Biochemist: The target is a Corynebacterium transglycosylase SLT domain-containing protein.

Target sequence: MEPPEAEKIPEVNTVSEWSKNRAEPYGIPERQLRAYAYAAWRVQADNGCQLGWPTLAAVGQVASDHGRAEGSVVGEDGLTSKPLRGLSIMNMPPLTVPDTDNAVTDGDATRDVAVGPMQIMPSRWEQHASSAEEGRKPNPDNIDDAALTAARIMCEAGNPTSPEGWDEGVKRFFHTPEAVKAVHHVAKELSR

Starting minibinder: QRNFLAQFINEEEFYELFFLFLRVRKALRIARERGASEEIIQAIRSLLESIKEILREYMESNQ

Computed backbone of the complex, before any changes:
């Protein structure tokens, strides 16, 4: 599908004002919007990957309502108020508790359950985990870390400015063509 | 193994239900924030779970 046109990434010193102006019209909280913008900027700066923030925001919306699913809120430190696990029906390998009775509620990554506000599968988290802050261990329940890790996952999948590369990136999160189309629609609405 | 309801919807209906799921999930969050009664909260949750199950079974049946 044709990728949404990426809006220009704001300069760092204006991101707070930019995110305030965008949060209300799009229904995206200011804090999460900063995380998406930072992640998009970071992958461009690090790798030349031209991934737009609307794609990251669309993934976050579909995955967890921007970290607000199940009564969660995202604090100023970027942490969700509780672990977010197995939320997206579109991120399907089976969200199974193994035949053995494991501790179902502890968010154990060994249960192969998508984690955090970006609903990243544990295997992809292990391969791409990135902290938005140097020296801090990556945390899948931190929106900054989750968004940056998601951006790296999508950038590794292909060139996000091409229809094929964009589709492959989103398929790392949502496995059916119908789900990819739905994410595309959300991203296009956000890029207006 | 087979979900009979999933065999009754097509791709376009799946897409419509997917966006309905997103809207109902948002409605649940808003209802909680505004202090809706527990009865209303549970009704919205039940609807959300029903939509989710149909979507899940469609995807399993078509993959």

Structural biologist: All structures and binding outcomes here are computational predictions, not measurements.

Biochemist: What does Phe18→Ala + Arg25→Gln + Arg29→Asn do to the binder's first helix?

Structural biologist: Phe18 rests against target Val62, Met90 and Ala182. Arg25 hydrogen-bonds to the target backbone at Gln61 and Val62, and Arg29 pairs with target Asp65. The mutant ranks far lower, with no reliable placement. Losing hydrophobic and polar anchors together probably explains it.

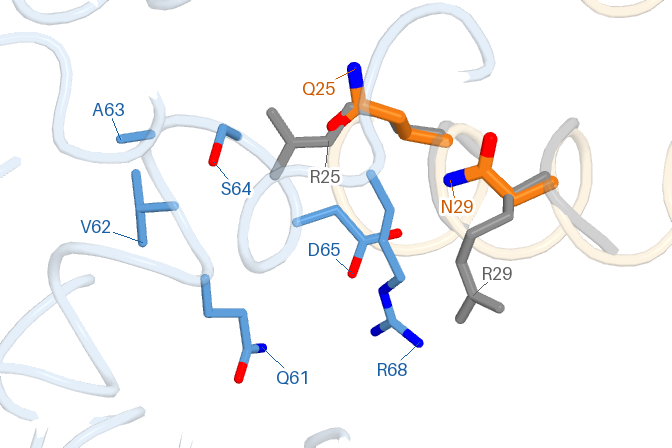
Arg29→Asn and Arg25→Gln, overlaid on the earlier pose near target Gln61, Val62 and Asp65, with old side chains gray, new ones orange and target residues blue. Throughout, dashed lines are the polar contacts of just the one model drawn; the text counts only contacts that most of the models share.

Biochemist: And Phe14→Leu + Tyr15→Lys + Arg32→Ile?

Structural biologist: Phe14 contacts target Met90 and Glu178, Tyr15 covers target Lys181 and Ala182, and Arg32 grazes target Glu70 and Gly71. The calculation disfavors this mutant and leaves its pose uncertain. The new lysine might repel target Lys181.

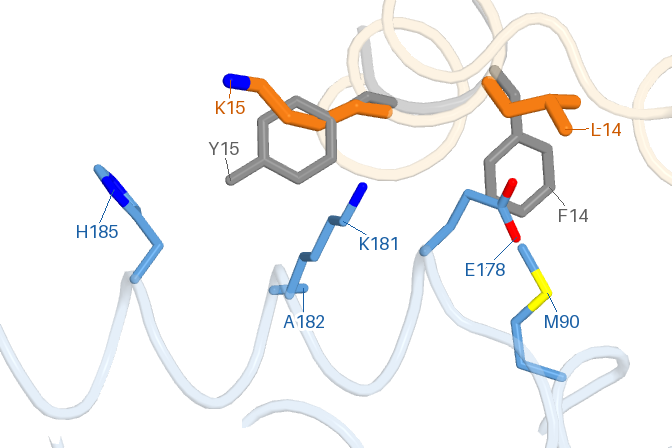
Tyr15→Lys and Phe14→Leu beside target Met90, Glu178 and Lys181.

Biochemist: How about Glu11→Arg + Tyr15→Gly + Tyr58→Phe?

Structural biologist: Glu11 faces the like-charged target Glu178, to which Tyr58 of the second helix hydrogen-bonds. Tyr15 lies on target Lys181 and Ala182. The combination is predicted to be tolerated, without gain, so the start remains our working design. Arg11 forms a salt bridge with Glu178, perhaps offsetting the contacts that Gly15 and Phe58 give up.

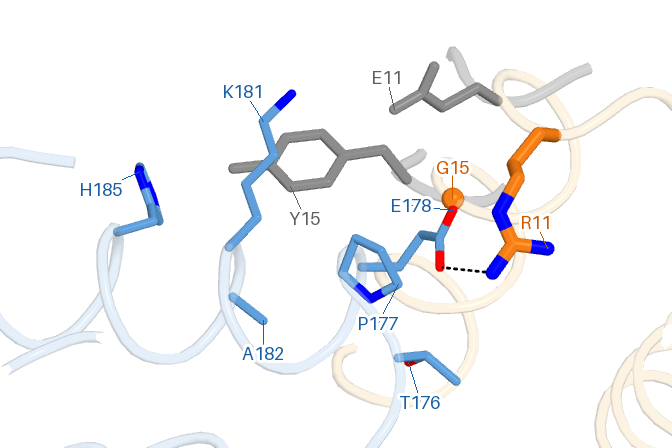
Glu11→Arg and Tyr15→Gly near target Glu178, Lys181 and Ala182.

Biochemist: What of Phe14→Met + Arg29→Gln + Lys52→Val?

Structural biologist: Phe14 meets target Met90 and Glu178, Arg29 bridges to target Asp65, and Lys52 leans on target Ile89. This is expected to hurt. No dependable pose emerges, so the cost cannot be traced to a particular contact.

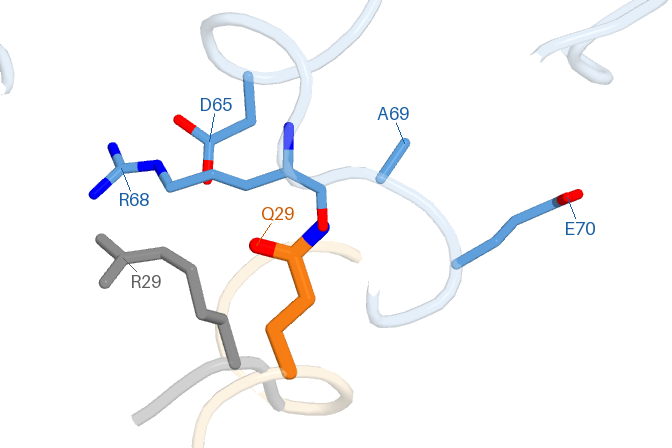
Arg29→Gln near target Asp65 and Arg68.

Biochemist: Take Phe14→Tyr + Phe19→Met + Lys52→Arg.

Structural biologist: Phe14 and Lys52 have those same partners, and Phe19 touches target Ala182 and His185. The modelled interface improves, making this the working design. Met19 and Arg52 keep their predecessors' partners, Tyr14 keeps Glu178, and binder Tyr15 and Phe18 gain target Glu178 and Ala179 respectively, although Tyr58's hydrogen bond disappears. These conservative swaps may fit that target helix more snugly.

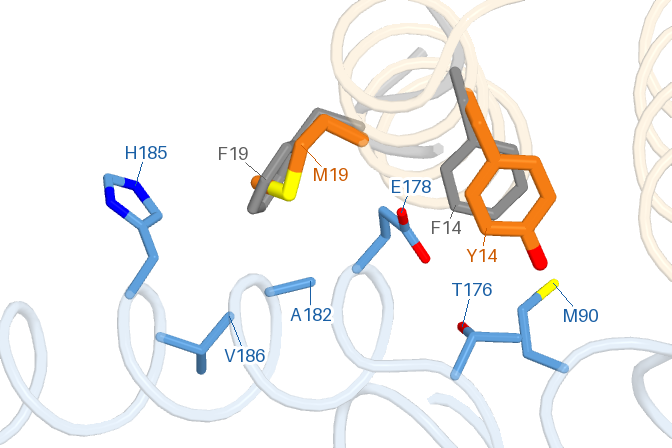
Phe19→Met and Phe14→Tyr against target Glu178, Ala182 and His185.

Biochemist: What happens with Arg29→Asp + Arg56→Val + Met59→Ser?

Structural biologist: Arg29 pairs with target Asp65, Arg56 touches target Ile89, and Met59 nestles against target Ile89, Met90 and Thr176. The mutations are predicted to be severely damaging, with no trustworthy pose. Aspartate could repel Asp65, and serine offers little to that hydrophobic patch.

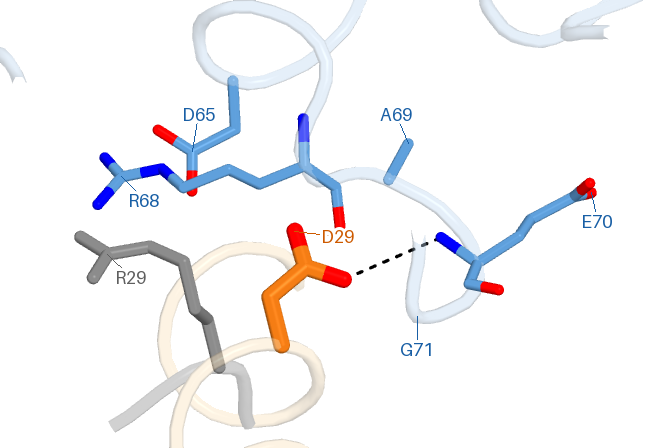
Arg29→Asp beside target Asp65 and Arg68.

Biochemist: And Tyr15→Asn + Leu22→Val + Arg52→Phe?

Structural biologist: Tyr15 spans target Glu178, Lys181 and Ala182, Leu22 meets target Val62, and Arg52 lies along target Ile89. The calculation strongly disfavors the mutant and cannot place it reliably. The shorter Asn15 and Val22 may fall short of their partners.

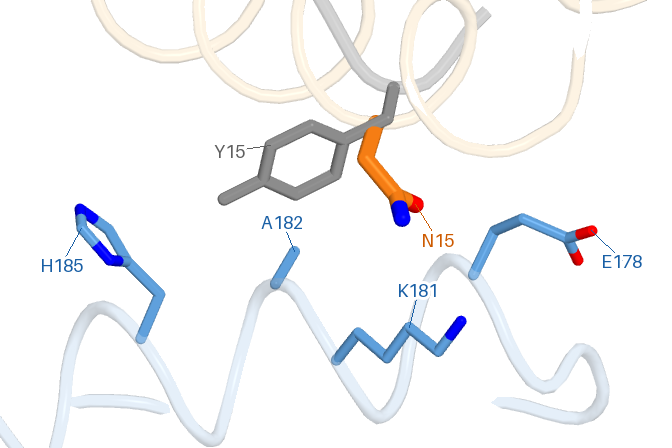
Tyr15→Asn near target Glu178, Lys181 and Ala182.

Biochemist: Consider Leu5→Ile + Tyr15→Gly + Arg56→Val.

Structural biologist: Leu5, in a loop, has no lasting target contact. Tyr15 covers target Glu178, Lys181 and Ala182, and Arg56 touches target Ile89. This ranks lower. The binder shifts, Val56 meets target Met90, and binder Glu11 pairs with Lys181, but Gly15 loses touch. That lost packing plausibly matters, this time without Arg11 to compensate.

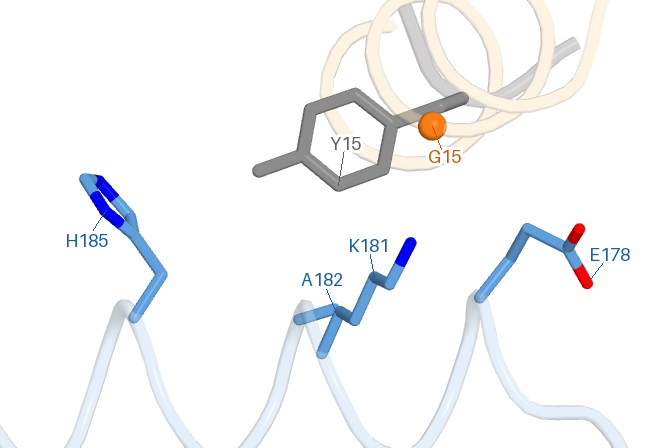
Tyr15→Gly by target Glu178, Lys181 and Ala182.

Biochemist: What about Phe21→Trp + Arg56→Tyr?

Structural biologist: Phe21 sits against target Met90, and Arg56 against target Ile89. The pair is predicted to be advantageous and joins the working design. Trp21 settles on Ile89, while Tyr56 only brushes target Met92 and Pro93. The broad indole may cover this hydrophobic spot better, though neither mutation is tested alone.

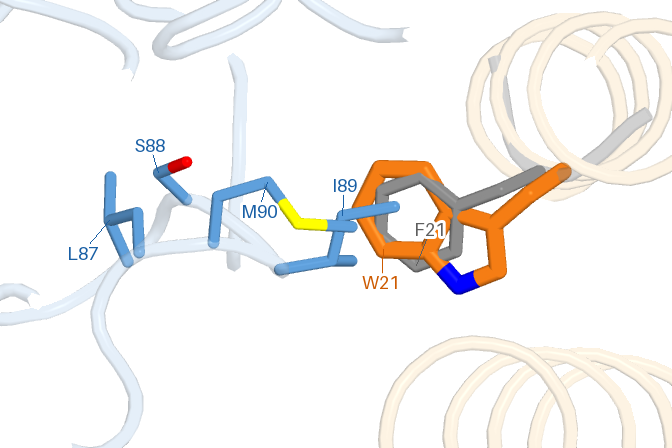
Phe21→Trp near target Ile89 and Met90.

Biochemist: How does Arg29→Lys + Arg32→Tyr + Leu55→Asn fare?

Structural biologist: Arg29 bridges to target Asp65 beside the like-charged target Arg68, Arg32 skims target Glu70 and Gly71, and Leu55 contacts target Ile89. The modelled interface deteriorates sharply. Lys29 loses the bridge but stays near Arg68, Tyr32 rests on Glu70 and Gly71, and Asn55 hydrogen-bonds to Ile89's backbone. Unbalanced repulsion and lost hydrophobic packing may outweigh the new contacts.

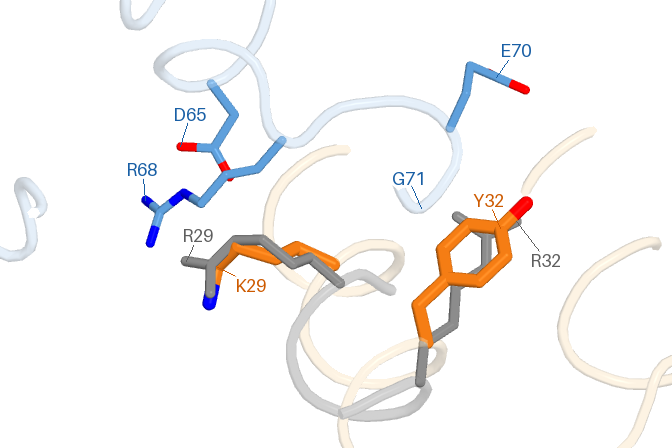
Arg29→Lys and Arg32→Tyr near target Asp65, Arg68, Glu70 and Gly71.

Biochemist: And Trp21→Leu + Arg25→Tyr + Arg45→Lys?

Structural biologist: Trp21 covers target Ile89, Arg25 bonds to the target backbone at Gln61 and Val62, and Arg45 hardly reaches target Glu70. The mutant ranks much lower and has no convincing pose. Tyrosine probably cannot reproduce arginine's hydrogen bonds, and leucine offers less surface than tryptophan.

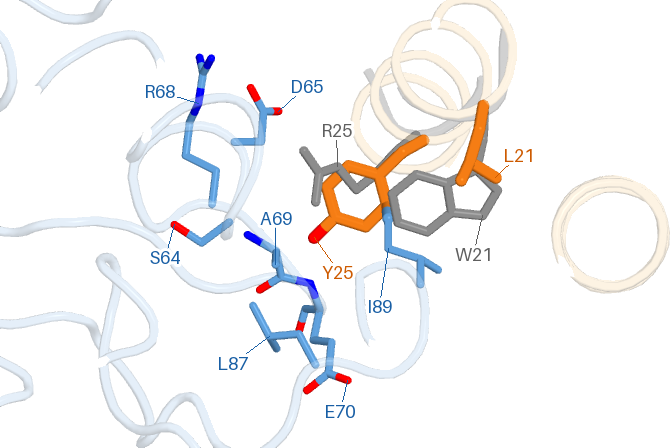
Arg25→Tyr and Trp21→Leu near target Ser64, Asp65 and Ile89.

Biochemist: What comes of Glu11→Arg + Arg29→Gly + Ile41→Val?

Structural biologist: Glu11 grazes target Glu178, Arg29 sits by target Asp65 and Arg68, and Ile41 makes no persistent target contact. The calculation favors this mutant, which becomes the working design. Arg11 pairs with Glu178 and the binder shifts: its Arg25 reaches Asp65 and its Lys26 bonds to the backbone of target Tyr26, while Phe18 leaves target Val62. Glycine may allow the move and relieve repulsion from Arg68, so Arg29's bridge appears dispensable.

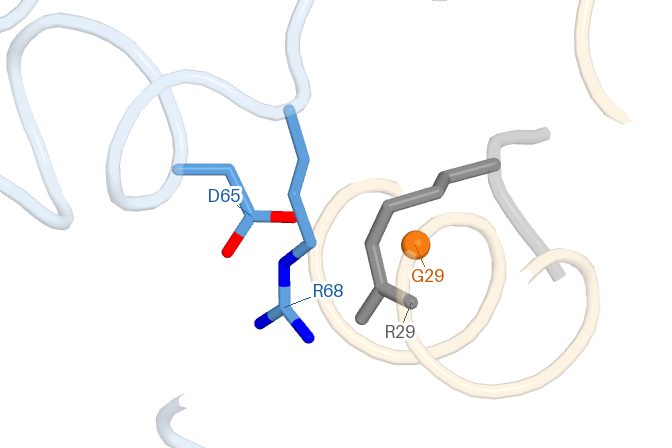
Arg29→Gly beside target Asp65 and Arg68.

Biochemist: What about Gln7→Ser + Phe8→Lys + Ala27→Arg?

Structural biologist: None of these loop and first-helix residues holds onto the target. The mutations are expected to help and are carried forward. The replacements make no steady contact either, and although binder Tyr56 gains target Met90, the contacts do not really explain the result.

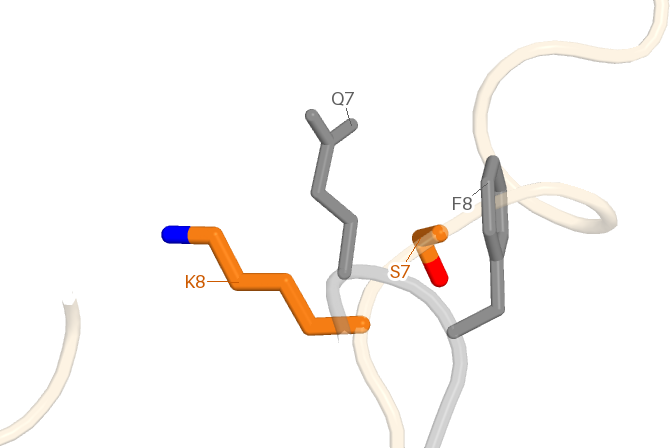
Gln7→Ser and Phe8→Lys, with no target residue close enough to draw.

Biochemist: And Tyr14→Phe + Tyr15→Gly + Gly29→Arg?

Structural biologist: Both tyrosines touch target Glu178, Tyr15 also covers target Lys181 and Ala182, and Gly29 scarcely meets target Asp65 and Arg68. This is predicted to be highly damaging. Phe14 keeps Glu178 and Arg29 regains its bridge, but Gly15 loses nearly all contact. The pose shifts, taking binder Met19 off target His185 and Arg25 off target Ser64 and Asp65. Lost packing and renewed repulsion may both contribute.

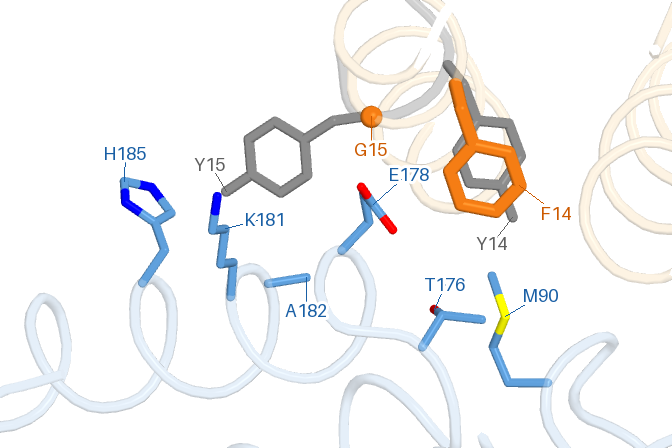
Tyr15→Gly and Tyr14→Phe near target Glu178, Lys181 and Ala182.

Biochemist: How about Ile30→Leu + Arg52→Pro + Tyr56→His?

Structural biologist: Ile30 brushes target Gly27 and Arg68. Arg52 contacts target Ile89 and bonds to the target backbone at Met92 and Pro93, and Tyr56 covers target Ile89 and Met90. The modelled interface deteriorates. Leu30 rests on Gly27, His56 moves to Met92, and Pro52 disengages. Proline cannot supply those hydrogen bonds and may distort the second helix.

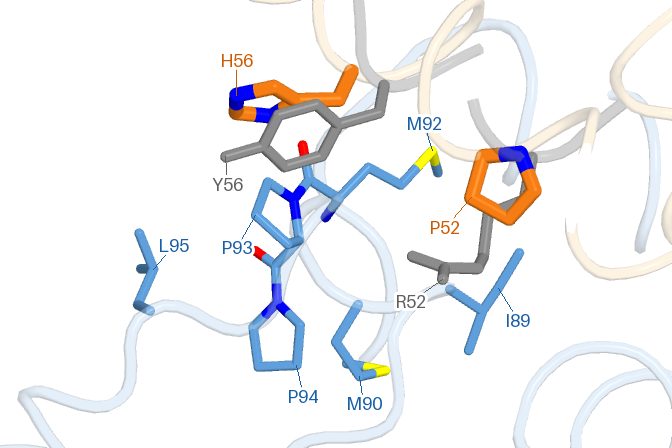
Tyr56→His and Arg52→Pro near target Ile89, Met90, Met92 and Pro93.

Biochemist: And Glu12→Trp + Leu22→Met + Lys26→Tyr?

Structural biologist: Glu12 grazes target Lys181, Leu22 meets target Val62, and Lys26 hydrogen-bonds to target Gln61 and the backbone of target Tyr26. The mutant ranks far lower, its placement unresolved. A rigid ring may fit poorly where the flexible lysine reaches.

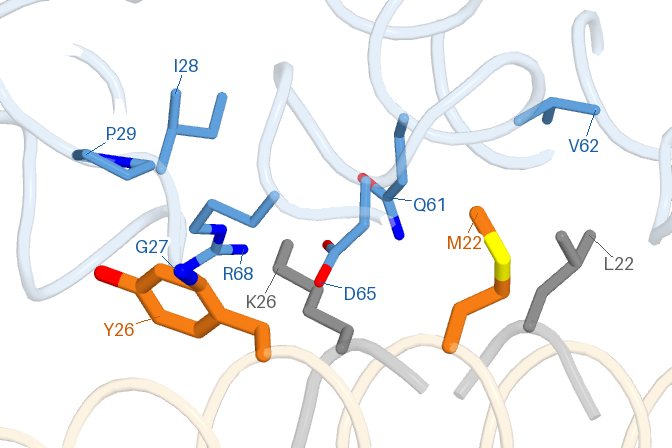
Lys26→Tyr and Leu22→Met near target Gly27, Gln61 and Val62.

Biochemist: Which design is best overall?

Structural biologist: The working design completed by Gln7→Ser + Phe8→Lys + Ala27→Arg. It ranks far above the start, with a confidently predicted interface.

Final sequence: QRNFLASKINREEYYELFMLWLRVRKRLGIARERGASEEIVQAIRSLLESIREILYEYMESNQ

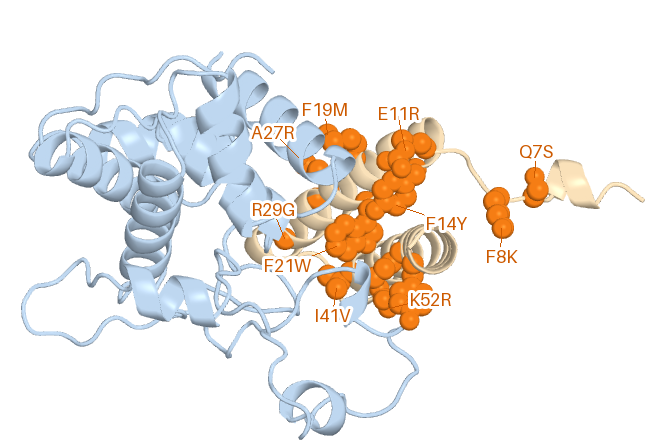
The final complex, with the target pale blue, the binder pale orange and side chains differing from the start as orange spheres.

Biochemist: What does this target want from a binder?

Structural biologist: The predictions favor large hydrophobic side chains around target Ile89 and Met90, supplied by binder Phe18, Trp21, Leu55, Tyr56 and Met59, with Leu22 on target Val62. Along the target helix from Glu178 to His185, they favor binder Tyr14, Tyr15 and Met19 for packing, and Arg11 opposite Glu178.

Long, positively charged hydrogen-bond donors suit the target's exposed backbone: binder Arg25 at Gln61 and Val62, Lys26 at Tyr26, Arg32 at Gly71, and Arg52 at Met92 and Pro93. Binder Glu33 pairs with target Arg68, and Glu49 bonds to the backbone of target Leu95. In this pose, glycine appears preferable to arginine at binder position 29.

The calculations generally disfavor shrinking the hydrophobic anchors, replacing Arg25 or Lys26, or putting proline at position 52. Because mutations always come in groups, each single-position preference remains an inference.